Side chain replacements in a minibinder against a bacterial YbaK/EbsC family protein

The starting design is an 87-residue minibinder whose strands and loops lie across a bacterial YbaK/EbsC family protein, with one helix adding contacts alongside.

Target sequence: MSLERAAAYLRQFGRDGEILEFPVSSATVELAAQALHCEPALIAKTLSFMGPNGPQLIVLAGDKKLDNKKYKALFHQKAKMLHGDEVESLIGHAIGGVCPFGVNEGIDVYLDSTLQRFAYVYPACGSSNSAIKLTPQELLELSKAKGFIDIAKDEAPASNAPAA

Starting binder: QRHRRPLYPKITDEQGTSYLVQIAAFGGLVMMDAETYDEVDYPPEHEATLRRAVRRFLRRGEPLTVTLSDGSTVTVYDENDEEEAAQ

Modelled complex:
Amino acid sequence: MSLERAAAYLRQFGRDGEILEFPVSSATVELAAQALHCEPALIAKTLSFMGPNGPQLIVLAGDKKLDNKKYKALFHQKAKMLHGDEVESLIGHAIGGVCPFGVNEGIDVYLDSTLQRFAYVYPACGSSNSAIKLTPQELLELSKAKGFIDIAKDEAPASNAPAA
Amino acid sequence: QRHRRPLYPKITDEQGTSYLVQIAAFGGLVMMDAETYDEVDYPPEHEATLRRAVRRFLRRGEPLTVTLSDGSTVTVYDENDEEEAAQ
Repeated sequence: MSLERAAAYLRQFGRDGEILEFPVSSATVELAAQALHCEPALIAKTLSFMGPNGPQLIVLAGDKKLDNKKYKALFHQKAKMLHGDEVESLIGHAIGGVCPFGVNEGIDVYLDSTLQRFAYVYPACGSSNSAIKLTPQELLELSKAKGFIDIAKDEAPASNAPAA
Repeated sequence: QRHRRPLYPKITDEQGTSYLVQIAAFGGLVMMDAETYDEVDYPPEHEATLRRAVRRFLRRGEPLTVTLSDGSTVTVYDENDEEEAAQ
């Protein structure tokens, strides 16, 4: 089970006691934010792709979307999303439970640089009803990510701001 | 049970536009345009219906059509079936 695998991994760092569990599955950024009583942007979502060197994970803030042009510039190919049942065999987490903790050997992990806007973020821990509160630096260390990359779509200025 | 063959869910809307999909923890159903590979927006009220349709497809392996809250329809199917039909 993906939560048990993520928890066993985090136990190696003494951090499994920090896993936050909810009674109801929080499938979307908005539902997870409600369960955690935080802004949606603080939810760190994990997407999976077939990269040039094999399967990879990219972690983004809840208010960001992947920019395929930036992806092509960095990886020299289209952002080939993993989909279907191959996700579990390649990554080691079930569909809907993919997180950067306790993944299969050889999986590259990257963090979107806009995660660094925040003091804390909430990645999932192997299920849609579990999370851990981490600083961006703690996320880098615990996910064993290769680094922060600029991979998110730029937002248009001001047009999405609430009035005032 | 035994491993089933991988299924590659694809969604086609009434306009003929196709999307690749991934179910993400906390990200819900993520949709990418099947030609540009750009992640695309869709009405948030459609997420649960689309996600359940994709999960049903992944469980059963059978194409299905669902009606969204605005009355429009989408079809979930295996990308590989589209490739075979195009040969």

The binder's Phe26 reaches into a pocket formed largely by target loops. Its Gln22 and Met32 sit against the target's Met81, while its Glu39 and Asp41 face target lysines. All structures here are computed, and every effect on binding is a judgment from a model's assessment of the interface, not a measurement. Each step makes one binder replacement in the parent sequence, meaning the best design so far.

The first step is E39Y. The binder's Glu39, in a loop, forms salt bridges with the target's Lys45 and Lys65 and hydrogen bonds to the backbone of Leu66, while its own backbone bonds to the target's Lys153. The replacement is expected to reduce affinity greatly. Tyrosine rests against the target's Lys65 and Leu66 but keeps none of the polar links, and a neutral ring is probably a poor substitute for a carboxylate among lysines.

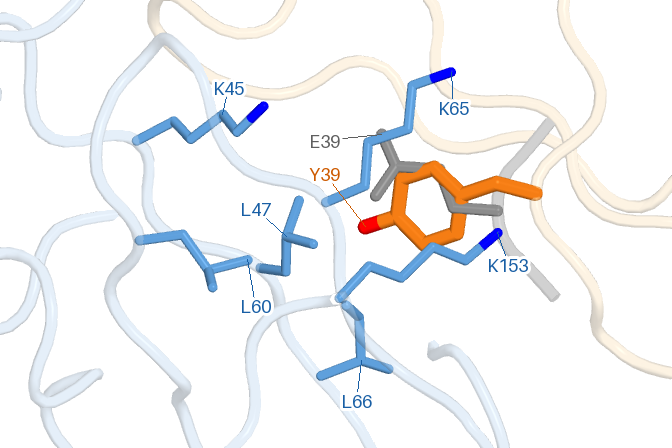
E39Y near the target's Lys45, Lys65 and Leu66, with the old side chain in gray, the new one in orange and target residues in blue. Dashes in these pictures mark polar contacts in a single prediction; only those that persist from model to model count as bonds in the text.

Q22V changes a binder strand residue that touches the target's Met81 and hydrogen bonds to Ser48 and the backbone of Leu82. It underperforms in silico. Valine contacts the target's Met81 and His83, but its side chain cannot hydrogen bond, which likely explains the loss.

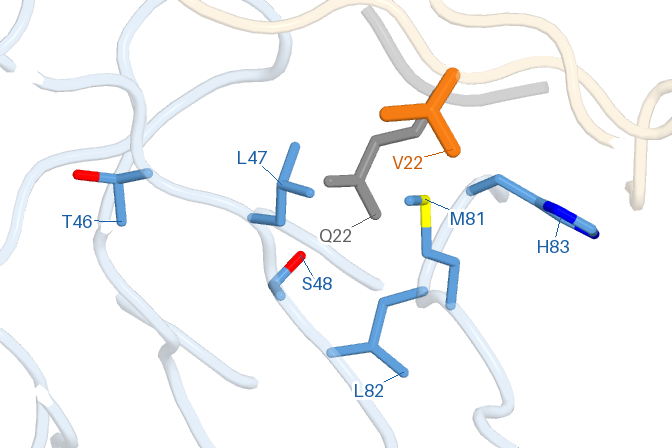
Q22V with the target's Ser48, Met81, Leu82 and His83.

R4F comes next, in the binder's N-terminal loop, where Arg4 has no lasting contact with the target. Predicted binding is about the same. The phenylalanine finds no steady partner either, and the parent sequence stays.

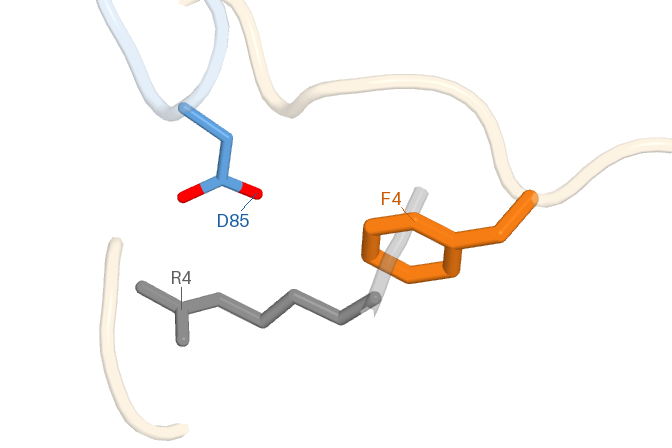
R4F and the target's Asp85, with the old binder overlaid on the new pose.

R4M puts a flexible, nonpolar side chain in place of the same unengaged arginine. The variant performs much like the parent in silico. Methionine also stays clear of the target.

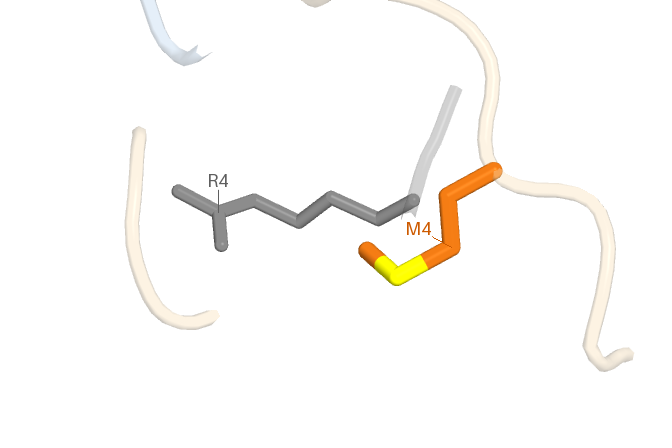
R4M with the old binder overlaid on the new pose and no target residue near enough to draw.

R4K replaces that arginine with another positive residue. No real change in affinity is expected. Lysine makes no steady contact, so aromatic, aliphatic and charged residues all fare alike here, apparently because the position lies outside the interface.

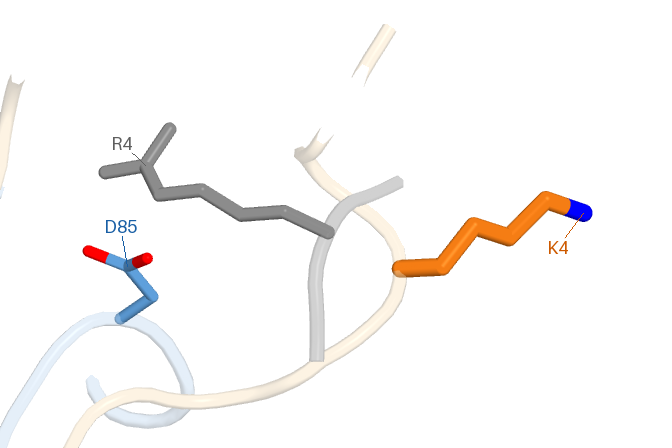
R4K shown with the target's Asp85.

With R55Y we move to the binder's first helix, where Arg55 only grazes the target's Ile95 and Gly96. The computed result is level with the parent. Tyrosine does settle against the target's Ile95, but this added contact brings no evident benefit, and arginine stays.

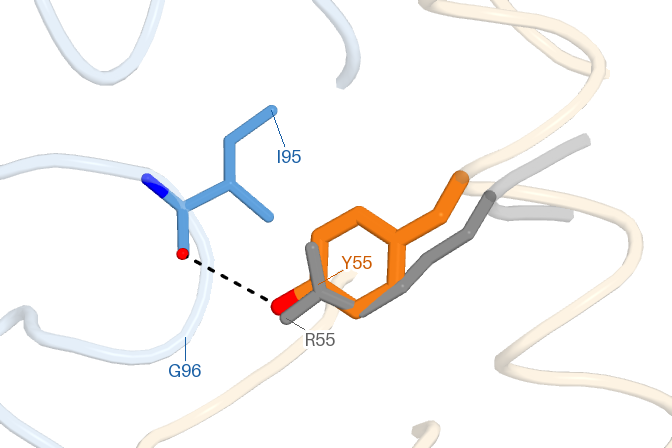
R55Y beside the target's Ile95 and Gly96.

E39L returns to the binder glutamate that pairs with the target's Lys45 and Lys65. This variant is predicted to bind far more weakly. Leucine holds no steady contact, and the binder's Tyr8 also loses hold of the target's Glu86. With both neutral replacements faring so badly, the negative charge is probably what matters.

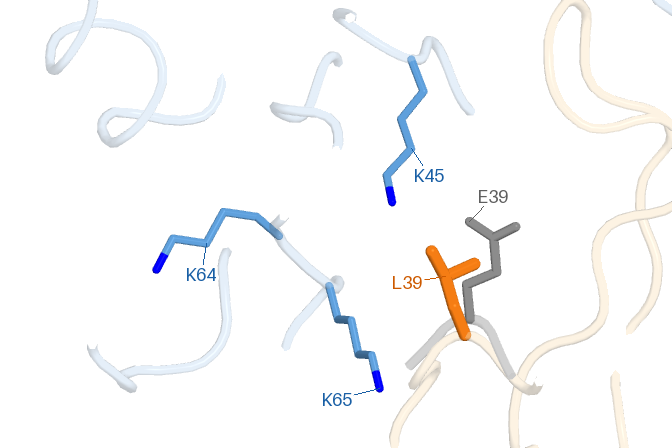
E39L near the target's Lys45, Lys64 and Lys65, with the old binder overlaid on the new pose.

I23P alters a binder strand residue that leans on the target's Ile95 and shares a backbone hydrogen bond with Gly96. Affinity is expected to fall. Proline still touches the target's Ile95, but the backbone bond disappears and the binder's Phe26 loses part of its pocket contact. Proline has no amide hydrogen and fits strands poorly, either of which could be responsible.

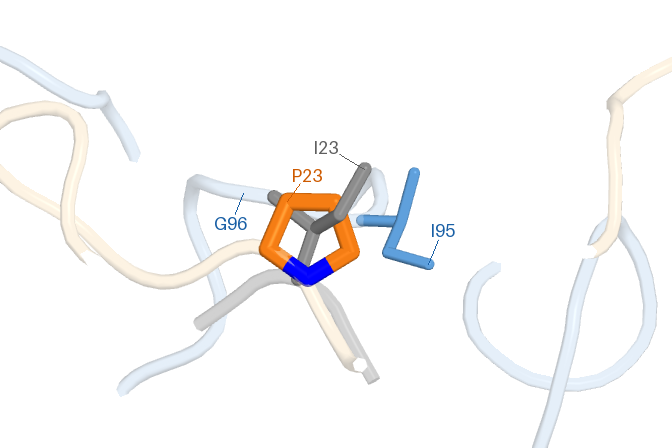
I23P with the target's Ile95 and Gly96.

G28I adds a branched side chain where the binder's Gly28 makes a backbone hydrogen bond with the target's Ala27. In silico it comes out about even. Isoleucine gives up that bond and lies against the target's Thr28 and Val29. Nearby, the binder's Ala25 shifts to the target's Lys45 and Thr46, and the binder's Phe26 loses its backbone bond to the target's Val29. The gains and losses seem to cancel, and glycine remains.

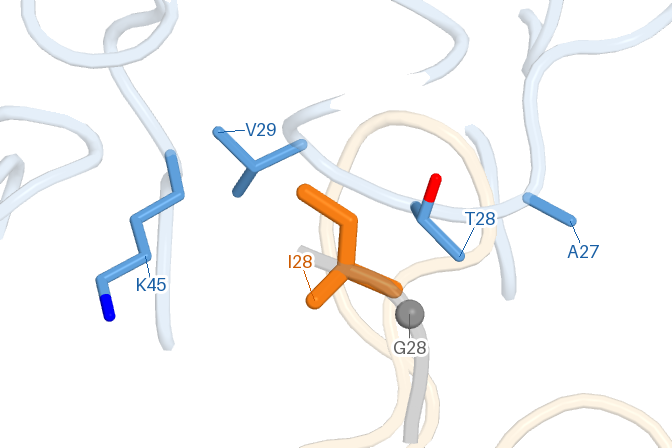
G28I among the target's Ala27, Thr28, Val29 and Lys45.

A48E places an acid in the binder's first helix, where Ala48 has no stable target contact. It outperforms the parent in silico and is carried forward. Glu48 has no stable contact either. Elsewhere, the backbone of the binder's Leu7 gains a hydrogen bond to the target's Asp85 and the binder's Glu79 gains one to His83, while the binder's Tyr8 loses its bond to Glu86. The effect may be indirect, since no contact at position 48 accounts for it.

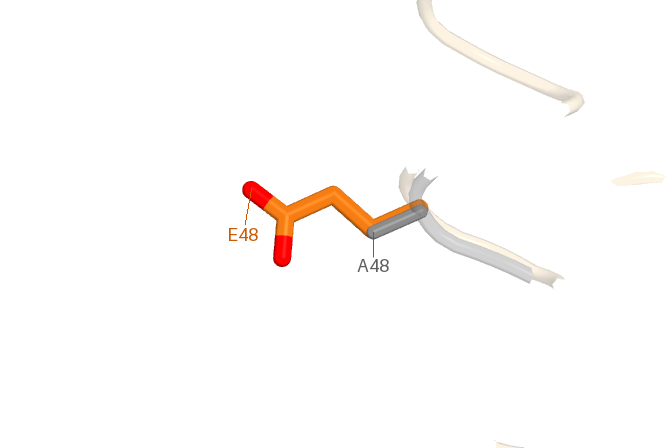
A48E, with no target residue close enough to show.

F26Y, made on this new parent sequence, adds a hydroxyl to the binder ring that sits among the target's Phe22, Ser26, Ala32, Ile43, Pro123, Ala124, Ser128 and Ala131. The model predicts weaker binding. Tyrosine keeps the backbone bond with the target's Val29 and adds a bond to the backbone of Ser130, but loses touch with Ser26 and Pro123. The hydroxyl may keep the ring from seating as well in this largely nonpolar pocket.

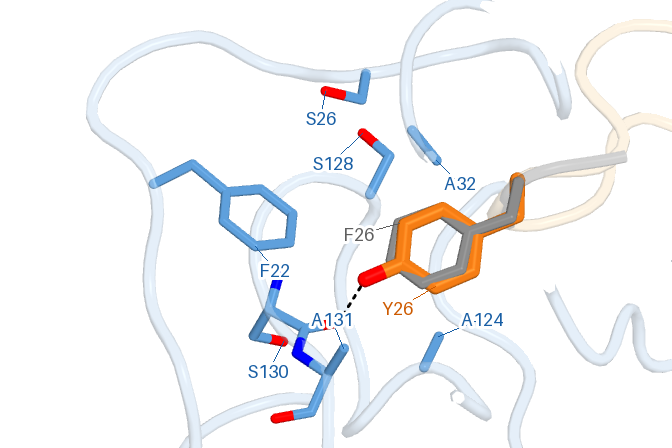
F26Y with the target's Phe22, Ser26, Ala32, Ala124 and Ser130.

F26N swaps the same pocket-filling ring for a small amide. This is expected to reduce affinity. Asparagine hydrogen bonds to the target's Ser26 and the backbone of Ser130, but no longer reaches Phe22, Ile43 or Ala131, among others. The binder's Ile23 also loses its backbone bond to the target's Gly96. In both variants at this position, new hydrogen bonds seem unable to repay lost packing.

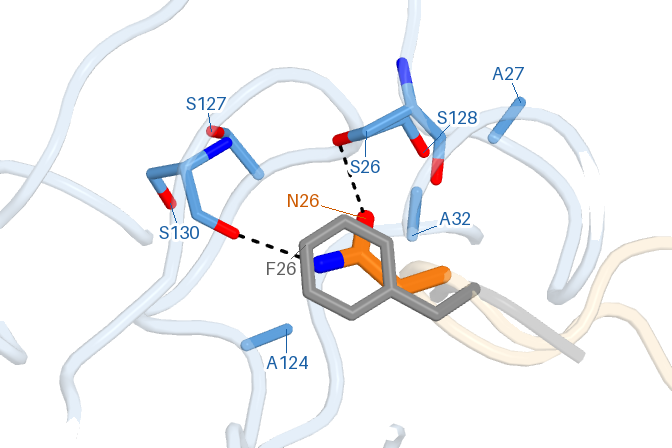
F26N with the target's Ser26, Ala32, Ala124 and Ser130.

Q22N shortens by one methylene the binder side chain that bonds to the target's Ser48 and Leu82. It underperforms by a wide margin in silico. Asparagine retains the target's Met81 and Leu82 but misses Ser48. Farther away, the binder's Leu7 lets go of the target's Asp85, and the binder's Asp38 ends up near the like-charged target Asp67. Valine also lost Ser48, so glutamine's combination of reach and polarity appears important, though that alone does not explain why asparagine costs more.

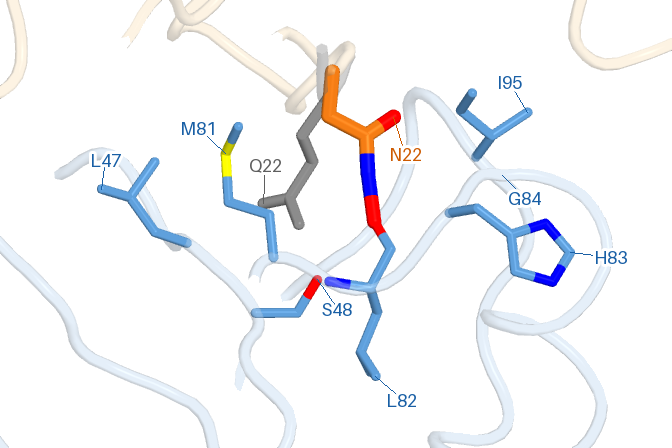
Q22N with the target's Ser48, Met81 and Leu82.

V21I enlarges a binder strand residue that lightly brushes the target's Met81, Leu82 and His83. Expected affinity is essentially unchanged. Isoleucine remains only marginally in touch with the target's Met81 and His83, so the extra carbon seems to find little to fill. Valine is retained.

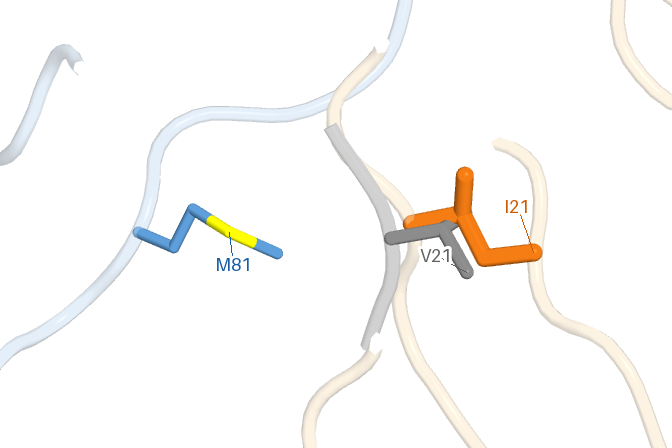
V21I next to the target's Met81.

M32Q makes a binder strand residue polar where Met32 lies against the target's Phe49 and Met81. The variant is predicted to bind more tightly and becomes the parent sequence, now A48E/M32Q. Glutamine gives up the target's Phe49, stays against Met81 and hydrogen bonds to the backbone of Ala79 and Met81. The binder's Leu20 also comes to rest on the target's Lys80. An amide of about methionine's length probably suits this spot because it can satisfy exposed backbone groups while keeping some packing.

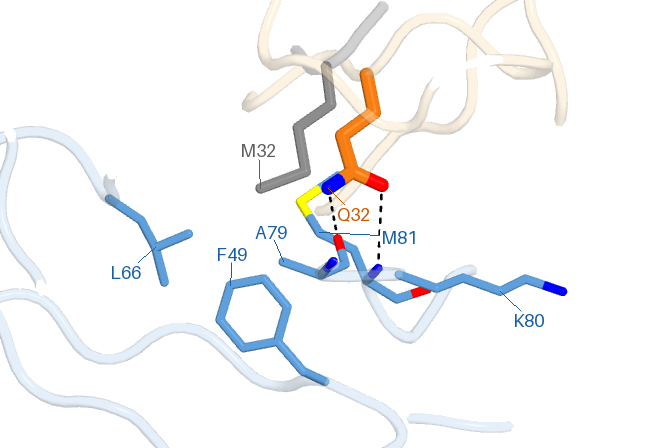
M32Q with the target's Phe49, Ala79, Lys80 and Met81.

H3R changes the binder's N-terminal loop, where His3 has no persistent target partner. It neither outperforms nor underperforms in silico and is not kept. Arginine is just as unengaged, in line with the results at neighboring position 4.

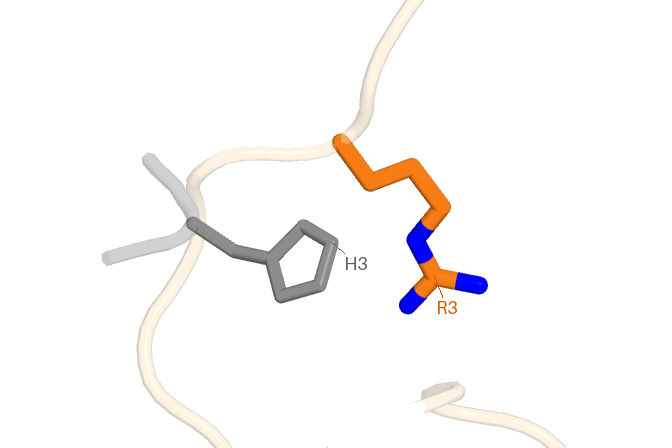
H3R with the old binder overlaid on the new pose and no target residue within drawing range.

T36D introduces a charge at the binder's Thr36, a loop residue that in this parent only skims the target's Asn68 and Lys78. A large drop in affinity is predicted. Asp36 bonds to the target's Asn68 through its backbone, while the binder's Leu7 loses its bonds to the target's Asp85 and nearby binder residues rearrange around the target's His83. The local contacts do not explain so large a loss. One possibility is that another acid strains a binder loop already rich in them.

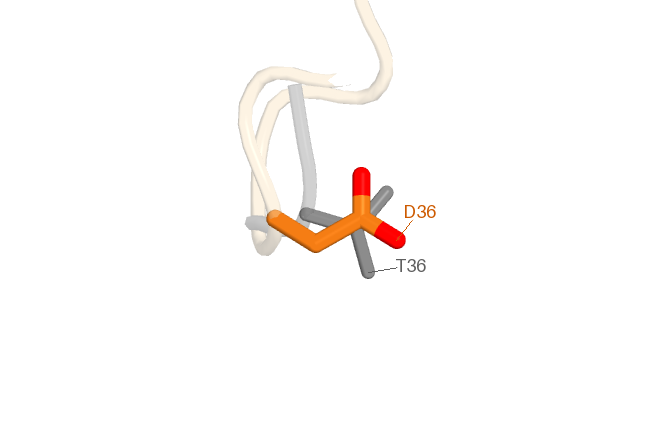
T36D with the old binder overlaid on the new pose and no target residue close enough to draw.

R60T replaces Arg60, a residue of the binder's first helix with no regular target contact. Computed binding stays roughly where it was. Threonine does not engage the target either, and the replacement is left behind.

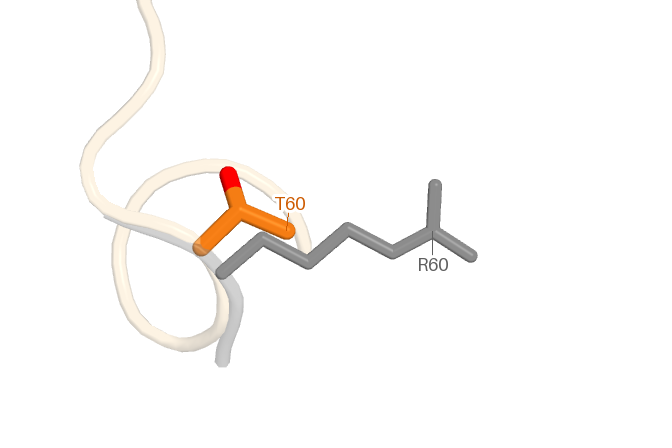
R60T, with no target residue near enough to appear.

The best design overall is therefore A48E/M32Q. It far outperforms the starting design in silico, and its interface is predicted with confidence.

Final binder: QRHRRPLYPKITDEQGTSYLVQIAAFGGLVMQDAETYDEVDYPPEHEETLRRAVRRFLRRGEPLTVTLSDGSTVTVYDENDEEEAAQ

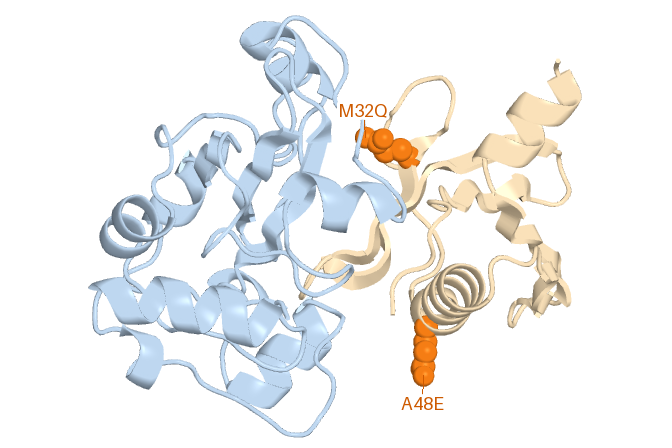
The whole final complex, with the target in pale blue, the binder in pale orange and the side chains that differ from the start as orange spheres.

For this target, the predictions favor phenylalanine at binder position 26, filling the pocket around the target's Phe22, Ile43 and Ala124. They favor glutamine at binder positions 22 and 32, long enough to lie against the target's Met81 and polar enough to bond to Ser48 and the exposed backbone around Ala79 to Leu82. Binder position 23 is best left as a residue like isoleucine, able to touch the target's Ile95 and keep the backbone bond with Gly96. Binder position 39 prefers glutamate near the target's lysines, although in the final model it simply rests against Lys65 and the binder's Asp41 supplies the salt bridge. Glutamate is also favored at binder position 48, for reasons that remain unclear.

The same predictions argue against polar groups at binder position 26, shorter side chains at 22, proline at 23, hydrophobic residues at 39 and aspartate at 36. The replacements tried at 3, 4, 21, 28, 55 and 60 make little difference, so extra bulk or a new contact is not in itself expected to enhance affinity.